# A helical minibinder for an anti-sigma factor antagonist

How does a binder grip a surface that mixes hydrocarbon, hydroxyl groups and positive charge? Nonpolar side chains must be covered without crowding, and polar groups need partners to replace the water they lose. The target here, an anti-sigma factor antagonist from Cyanobacteriota, poses this problem on a largely helical face.

Target sequence: MNPEVRVMQPSGRLDVTNVNQFRREVADIAAFSPKFLLIDLKDITFMDSSGLGALVAALKTVRSSGGDLALCSPTDQVQMLFDLTSMGTIFKVYANVKEFTARTGVNVKI

Starting binder: SSEEDEIERAIEEIAREVRRSAGKDISDELIDRIVRRMVRIFVRLHELIENGEPSERLIALYERLQEIERMFEELL

Structure prediction before any mutation:
Amino acid sequence: MNPEVRVMQPSGRLDVTNVNQFRREVADIAAFSPKFLLIDLKDITFMDSSGLGALVAALKTVRSSGGDLALCSPTDQVQMLFDLTSMGTIFKVYANVKEFTARTGVNVKI
Amino acid sequence: SSEEDEIERAIEEIAREVRRSAGKDISDELIDRIVRRMVRIFVRLHELIENGEPSERLIALYERLQEIERMFEELL
């Protein structure tokens, strides 16, 4: 049975040094055509413009497979980048996994 | 100012690229380039706004970049 939601939980930095690995992981998940890819950002301590570009590309990839992208638990630094660039409006951003579940009705299976 | 002129030019270059991409499947490379350029401009605009009372032109440039961001979002 294909799950309705798949979860990614990257950690550390999301920048030029690891965005290619991040993109590959997204593509692997999108191949299963989930209803949602939920990216839990609680352990991302730093994100730069390359990381933001990778998130935008992830949105496109998941939509191309018929699903949607959701983000949750941005750290203070990540939220500041979203606010500074106004690009947070491109994403569905939730405070945490609990809010995602409540708003979408989709249970996350960890 | 000459900096506002440079910012406007950079914004309109992005706008042209986004418009040329309308109706096409855009690559990850193009997405990355557009996002990085927009971030650089947003950062600079915020720095200029924080340094005092922003001019009407500076506010207009900020709103224009937000408009282009909405156009870009439509490609995703």

Every structure is a prediction, and the binding outcomes are computed from those modelled interfaces, not measured.

The binder's second helix lies across the site, flanked by the preceding loop and the third helix. Each design edits the incumbent, the best binder so far, and is compared with it. Edits carry forward only when a design becomes the incumbent.

## The third helix and the far end of the second

The first design combines Y62N and F72V. The binder's Tyr62 grazes target Ser86, and its Phe72 rests against target Val56. Predicted binding is greatly reduced. Neither new residue keeps a consistent contact. Valine is probably too short to stand in for the phenyl ring, though the tyrosine edit may share the blame.

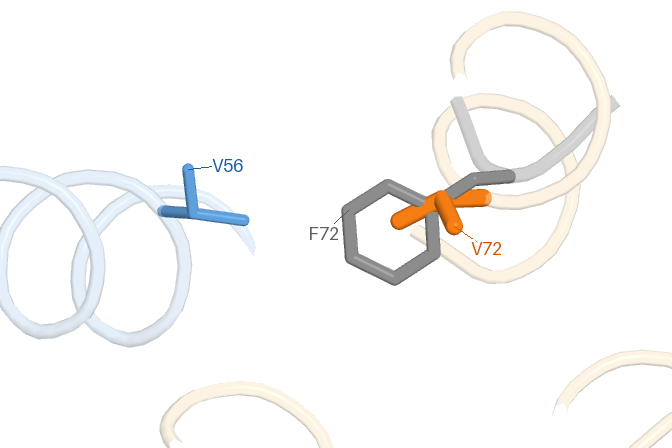
F72V beside target Val56, with the old side chain gray, the new one orange and target residues blue. Here and below, any dashes link polar atoms that lie close in one sampled model; the text follows the consensus of the predictions, so the two can differ.

Next comes V43L, at a second-helix valine that touches target Leu84. The predicted effect is positive, and this design becomes the incumbent. Leucine touches the same partner, so no new contact explains the gain. Its longer reach may give a snugger fit, and it suits a helix better than valine does.

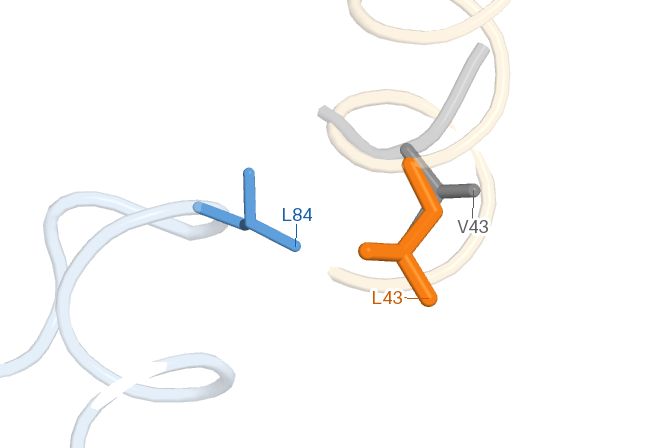
V43L beside target Leu84.

## Along the second helix

D32L and F42L change an aspartate at the fringe of target Arg23, Ser50 and Gly53, and a ring lying against target Thr85 and Ser86. The design underperforms in silico. Binder Leu32 meets Arg23 and Gly53, while Leu42 retains only Thr85. The binder's Asp28 and Glu29 now pair with Arg23, but apparently cannot offset the lost charge, the smaller side chain at 42, or both.

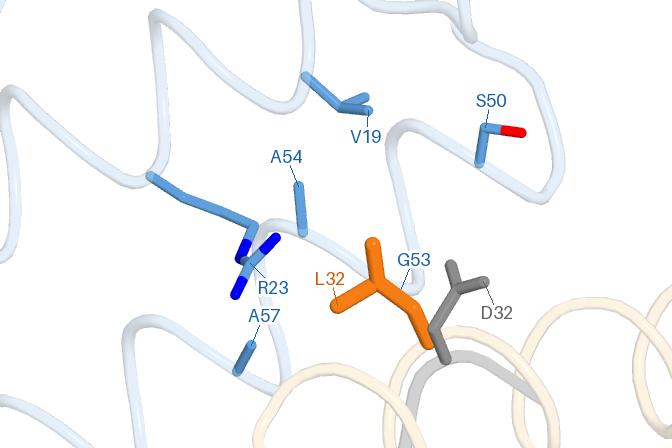
D32L with target Arg23, Ser50, Gly53 and their neighbors.

M38W replaces a methionine that lies against target Met87. Predicted binding is reduced. The tryptophan keeps that contact and hydrogen-bonds to the backbone of target Thr85, but binder Asp28 leaves target Ala57 and binder Arg36 leaves target Ser49. A rigid ring may shift the helix where flexible methionine adapts.

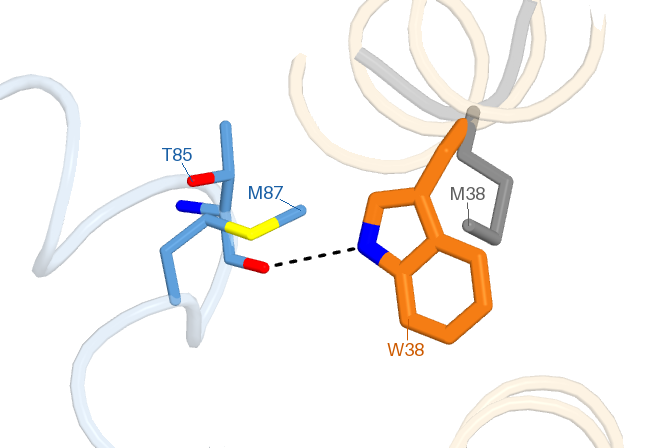
M38W with target Thr85 and Met87.

V39I is paired with Y62K. Binder Val39 sits among target Ser49, Thr85 and Met87, and Tyr62 skims target Ser86. This design is predicted to bind worse. Isoleucine trades Met87 for target Leu52, and the lysine finds no lasting partner. Position 39 may have little spare room, although the two edits cannot be separated.

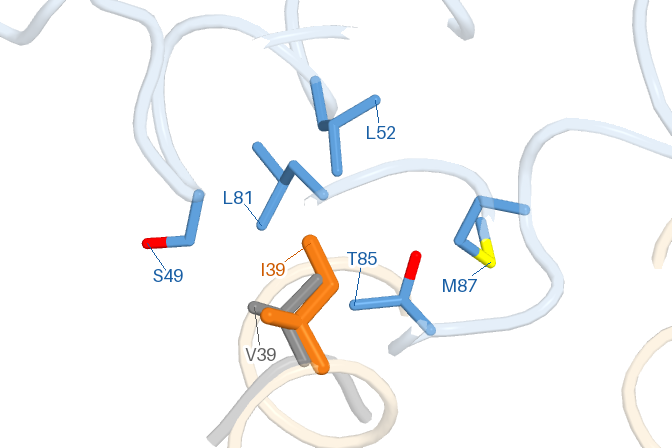
V39I among target Ser49, Leu52, Leu81, Thr85 and Met87.

## The rim at target Lys60 and the patch at Met87

D25Q and L76Y alter a loop aspartate that forms a salt bridge with target Lys60, and the terminal leucine, which touches target Val56 and Ile90. The predicted effect is strongly negative. Gln25 loses the bridge. Tyr76 adds target Leu59 and Lys60, plus a backbone hydrogen bond to target Arg63, yet binder Phe72 comes off Val56. The new contacts may come at the expense of better ones.

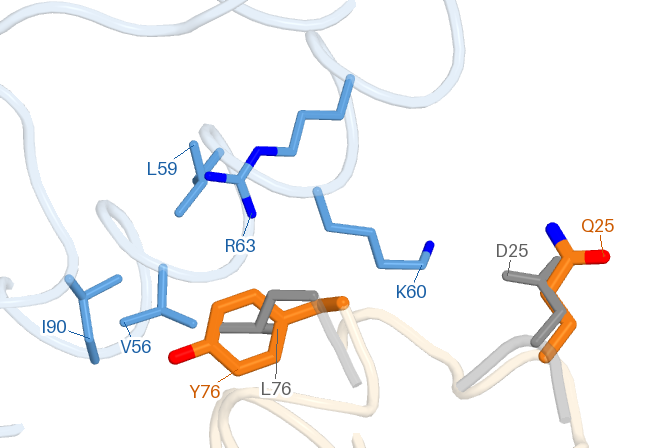
L76Y and D25Q with target Val56, Leu59, Lys60, Arg63 and Ile90.

S27T changes a loop serine with no regular partner, while M38Y changes the methionine against target Met87. Predicted binding falls sharply. Thr27 stays clear of the target and Tyr38 still touches Met87, but the binder's Asp25 and Ile26 lose their side-chain contacts with target Lys60. As with tryptophan, a ring at 38 may disturb the pose, though the loop edit could also be responsible.

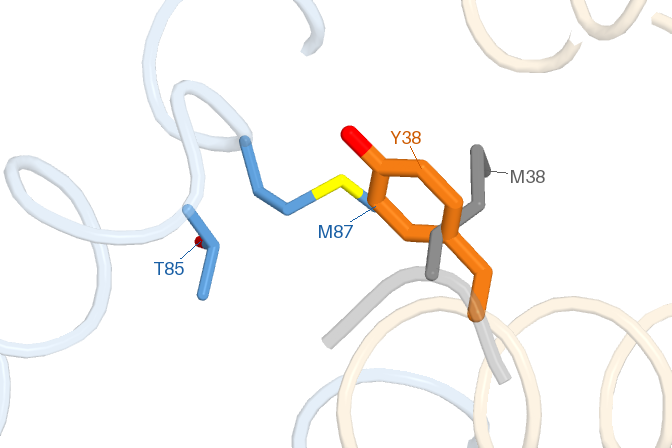
M38Y with target Thr85 and Met87.

V39T and Q66N edit the valine beside target Ser49, Thr85 and Met87, and a glutamine hydrogen-bonded to target Ser86. Predicted binding is essentially unchanged, so the incumbent stays. Asn66 preserves the hydrogen bond, and Thr39 gives up Met87. Threonine is about the size of valine, which suggests that bulk matters more than polarity here.

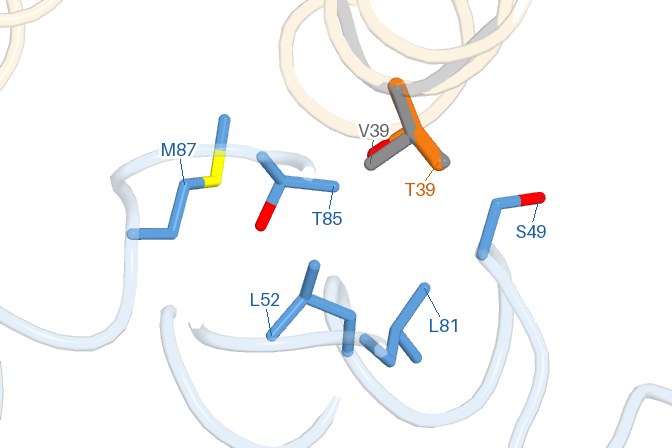
V39T among target Ser49, Leu52, Leu81, Thr85 and Met87.

D25E lengthens the acid paired with target Lys60, and Y62F removes the hydroxyl from the tyrosine near target Ser86. The design underperforms the incumbent in silico. Neither replacement holds a contact. Keeping a charge does not guarantee keeping a salt bridge, though the missing hydroxyl could matter too.

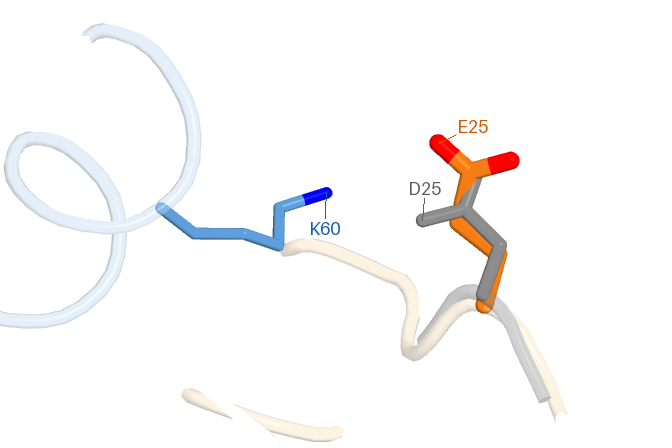
D25E near target Lys60.

## The nonpolar center and its borders

F42I and F72E replace two binder rings, the first against target Thr85 and Ser86, the second against target Val56. Predicted binding is severely reduced, and the binder can no longer be placed reliably. A carboxylate facing valine would be costly to bury, and isoleucine covers less surface than phenylalanine. Either could contribute.

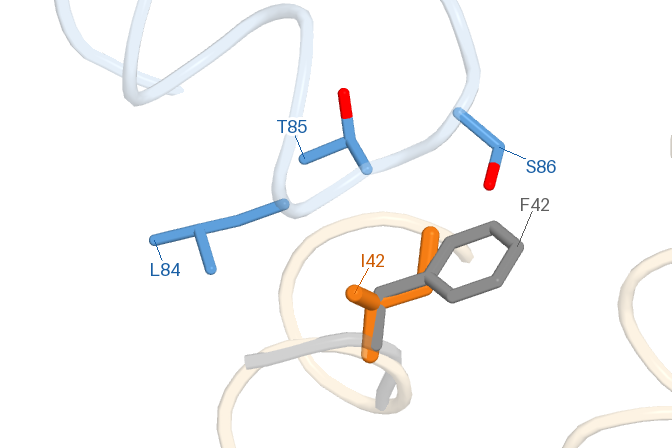
F42I overlaid on the incumbent's pose, with target Leu84, Thr85 and Ser86.

V35K changes a valine nestled among target Leu52, Gly53, Val56 and Met87. The design is predicted to bind far worse, with no trustworthy model of the complex. Glycine has no side chain, so the helices can approach closely here. Lysine probably brings too much length, as well as a charge without a partner.

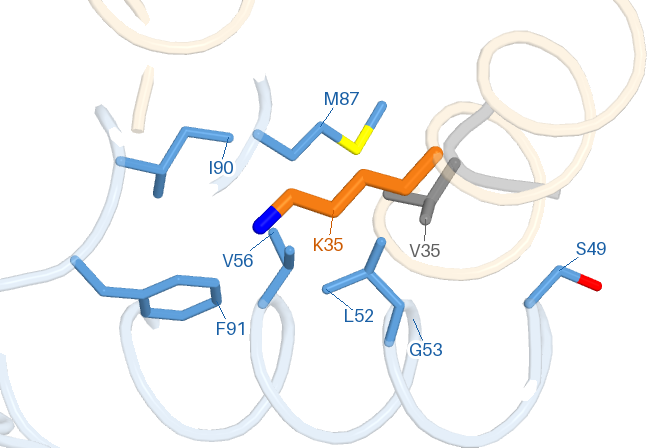
V35K overlaid on the incumbent's pose, with target Leu52, Gly53, Val56, Met87 and their neighbors.

D28N neutralizes an aspartate touching target Ala57, and V39A trims the valine beside target Ser49, Thr85 and Met87. Predicted binding is improved, and both edits enter the incumbent. Asn28 keeps Ala57 and adds a hydrogen bond to target Thr61, while Ala39 keeps Ser49 and Thr85. The new bond, an easier fit at 39, or both may account for the gain.

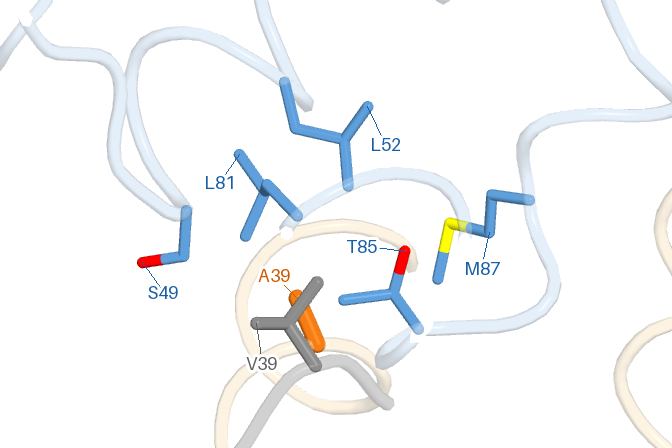
V39A among target Ser49, Leu52, Leu81, Thr85 and Met87.

E73A shortens a glutamate that now hydrogen-bonds to target Thr89 and touches target Ile90. The predicted effect is neutral, and the edit is set aside. Alanine only brushes those residues. Binder Glu69 picks up target Ser86 and Ile90 while several second-helix contacts lapse, so gains and losses may cancel.

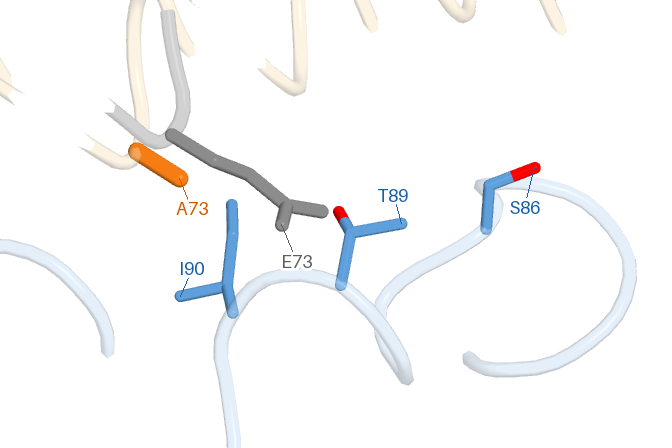
E73A with target Ser86, Thr89 and Ile90.

V35L returns to the valine enclosed by target Leu52, Gly53, Val56 and Met87. The predicted effect is strongly negative, and no dependable pose emerges. Leucine is uncharged, so charge cannot explain both results at this position. The likelier common cause is a space that fits valine and little more.

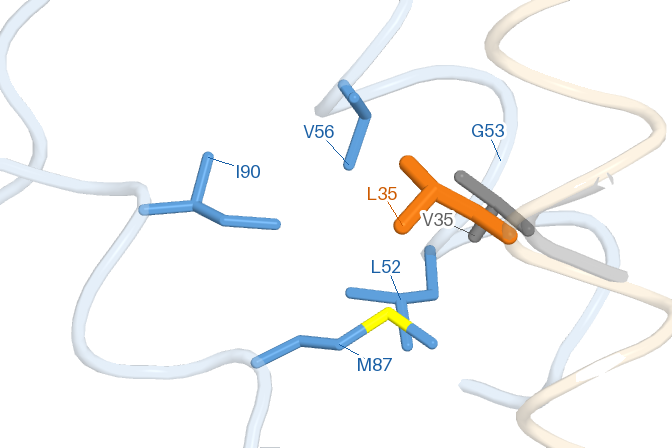
V35L overlaid on the incumbent's pose, with target Leu52, Gly53, Val56, Met87 and Ile90.

N28L and F72D replace the asparagine at target Ala57 and Thr61, and the ring on target Val56. This design underperforms badly in silico, leaving the binder's position uncertain. Leucine cannot make the side-chain hydrogen bond, and aspartate offers charge to a nonpolar partner. Every replacement of Phe72 so far accompanies a large loss, though always with a second edit.

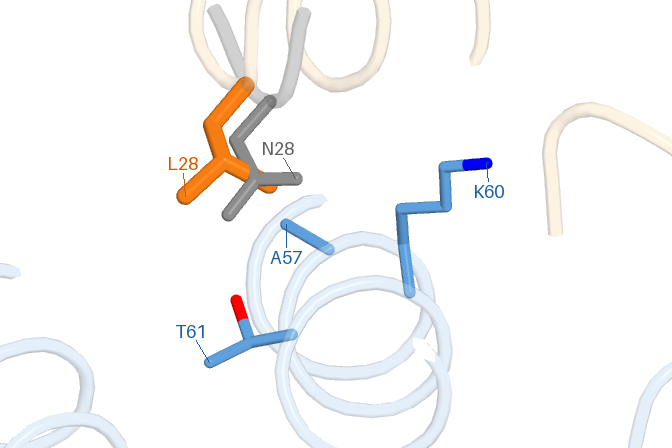
N28L overlaid on the incumbent's pose, with target Ala57, Lys60 and Thr61.

## The polar edges

I26W enlarges a loop isoleucine that now only grazes target Lys60, and D32Q neutralizes the aspartate that pairs with target Arg23. Predicted binding is greatly reduced, and the model offers no reliable arrangement. Glutamine cannot form the salt bridge, and tryptophan may crowd the loop, but their shares are unknown.

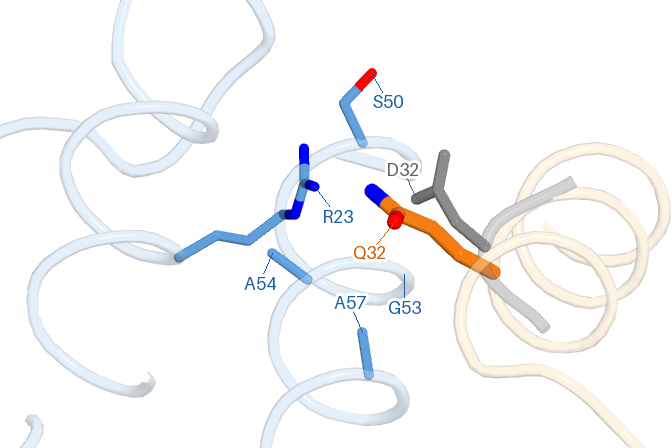
D32Q with target Arg23, Ser50, Gly53, Ala54 and Ala57.

R36K swaps out an arginine lying along target Ser49 and Ser50. Predicted binding is about the same, and the incumbent keeps its arginine. Lysine touches both serines, so a long, flexible basic side chain seems sufficient.

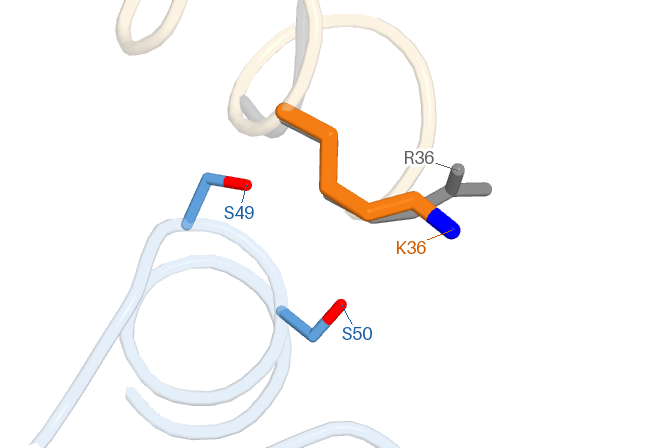
R36K beside target Ser49 and Ser50.

D32E lengthens the acid paired with target Arg23, and E69L replaces a glutamate against target Met87. The design outperforms the incumbent in silico and takes its place. Glu32 keeps the salt bridge while also reaching target Gly53, Ala54 and Ala57. Leu69 covers target Ser86 and Met87, plausibly a better match for methionine than an acid is. Either edit may drive the gain, which comes despite the loss of binder Asp25's bridge to target Lys60.

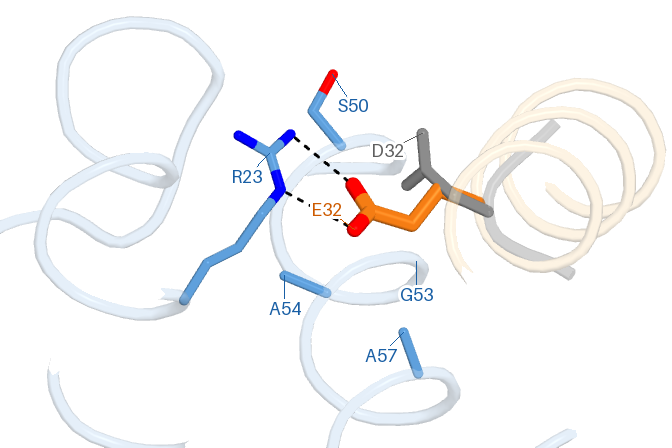
D32E with target Arg23, Ser50, Gly53, Ala54 and Ala57.

E47R reverses the charge of a residue with no regular target contact, and E73A again trims the glutamate touching target Ile90. Predicted binding shows no clear change, and neither edit is kept. Arg47 stays unengaged, and Ala73 makes only glancing contact. Binder Leu69 and Phe72 now reach Ile90, perhaps compensating, while binder Val35 and Met38 lose target Met87.

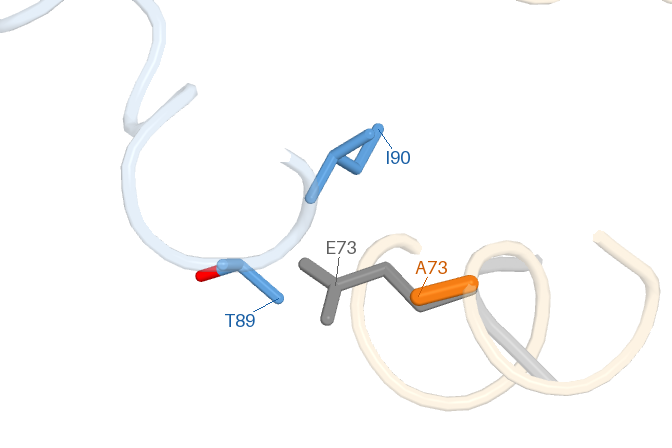
E73A beside target Thr89 and Ile90.

## What this surface asks of a binder

The best design carries V43L, D28N, V39A, D32E and E69L. It is predicted to bind far better than the start, and its interface is modelled with confidence.

Final binder: SSEEDEIERAIEEIAREVRRSAGKDISNELIERIVRRMARIFLRLHELIENGEPSERLIALYERLQEILRMFEELL

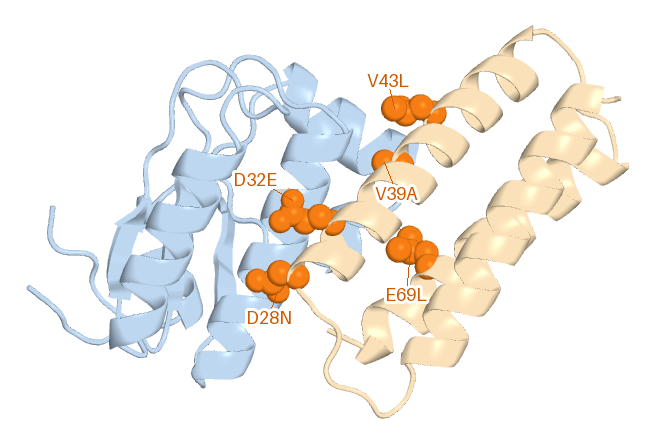
The final complex, with the target pale blue, the binder pale orange and side chains that differ from the start as orange spheres.

The predictions favor a closely fitted nonpolar center. Binder position 35 wants valine against target Leu52, Gly53, Val56 and Met87, and position 38 wants flexible methionine beside Met87. Leucine at 43, against target Leu81, Leu84 and Thr85 in the final model, is the only gain traced to a single edit. On the weaker evidence of paired edits, the predictions also favor a small residue at 39, leucine at 69, and phenylalanine at 42 and 72.

Around this center, they favor polar groups with matching partners: glutamate at 32 for target Arg23 and asparagine at 28 for target Thr61. The binder's His46 and Gln66 add hydrogen bonds to the backbone of target Leu84 and to target Ser86. Position 36 accepts either arginine or lysine, and position 73 tolerates alanine.

The changes to avoid, according to these models, are longer side chains at 35 and aromatic rings at 38. Acids facing target Val56 and loss of the charge at 32 are also suspect, although each is seen only alongside another edit.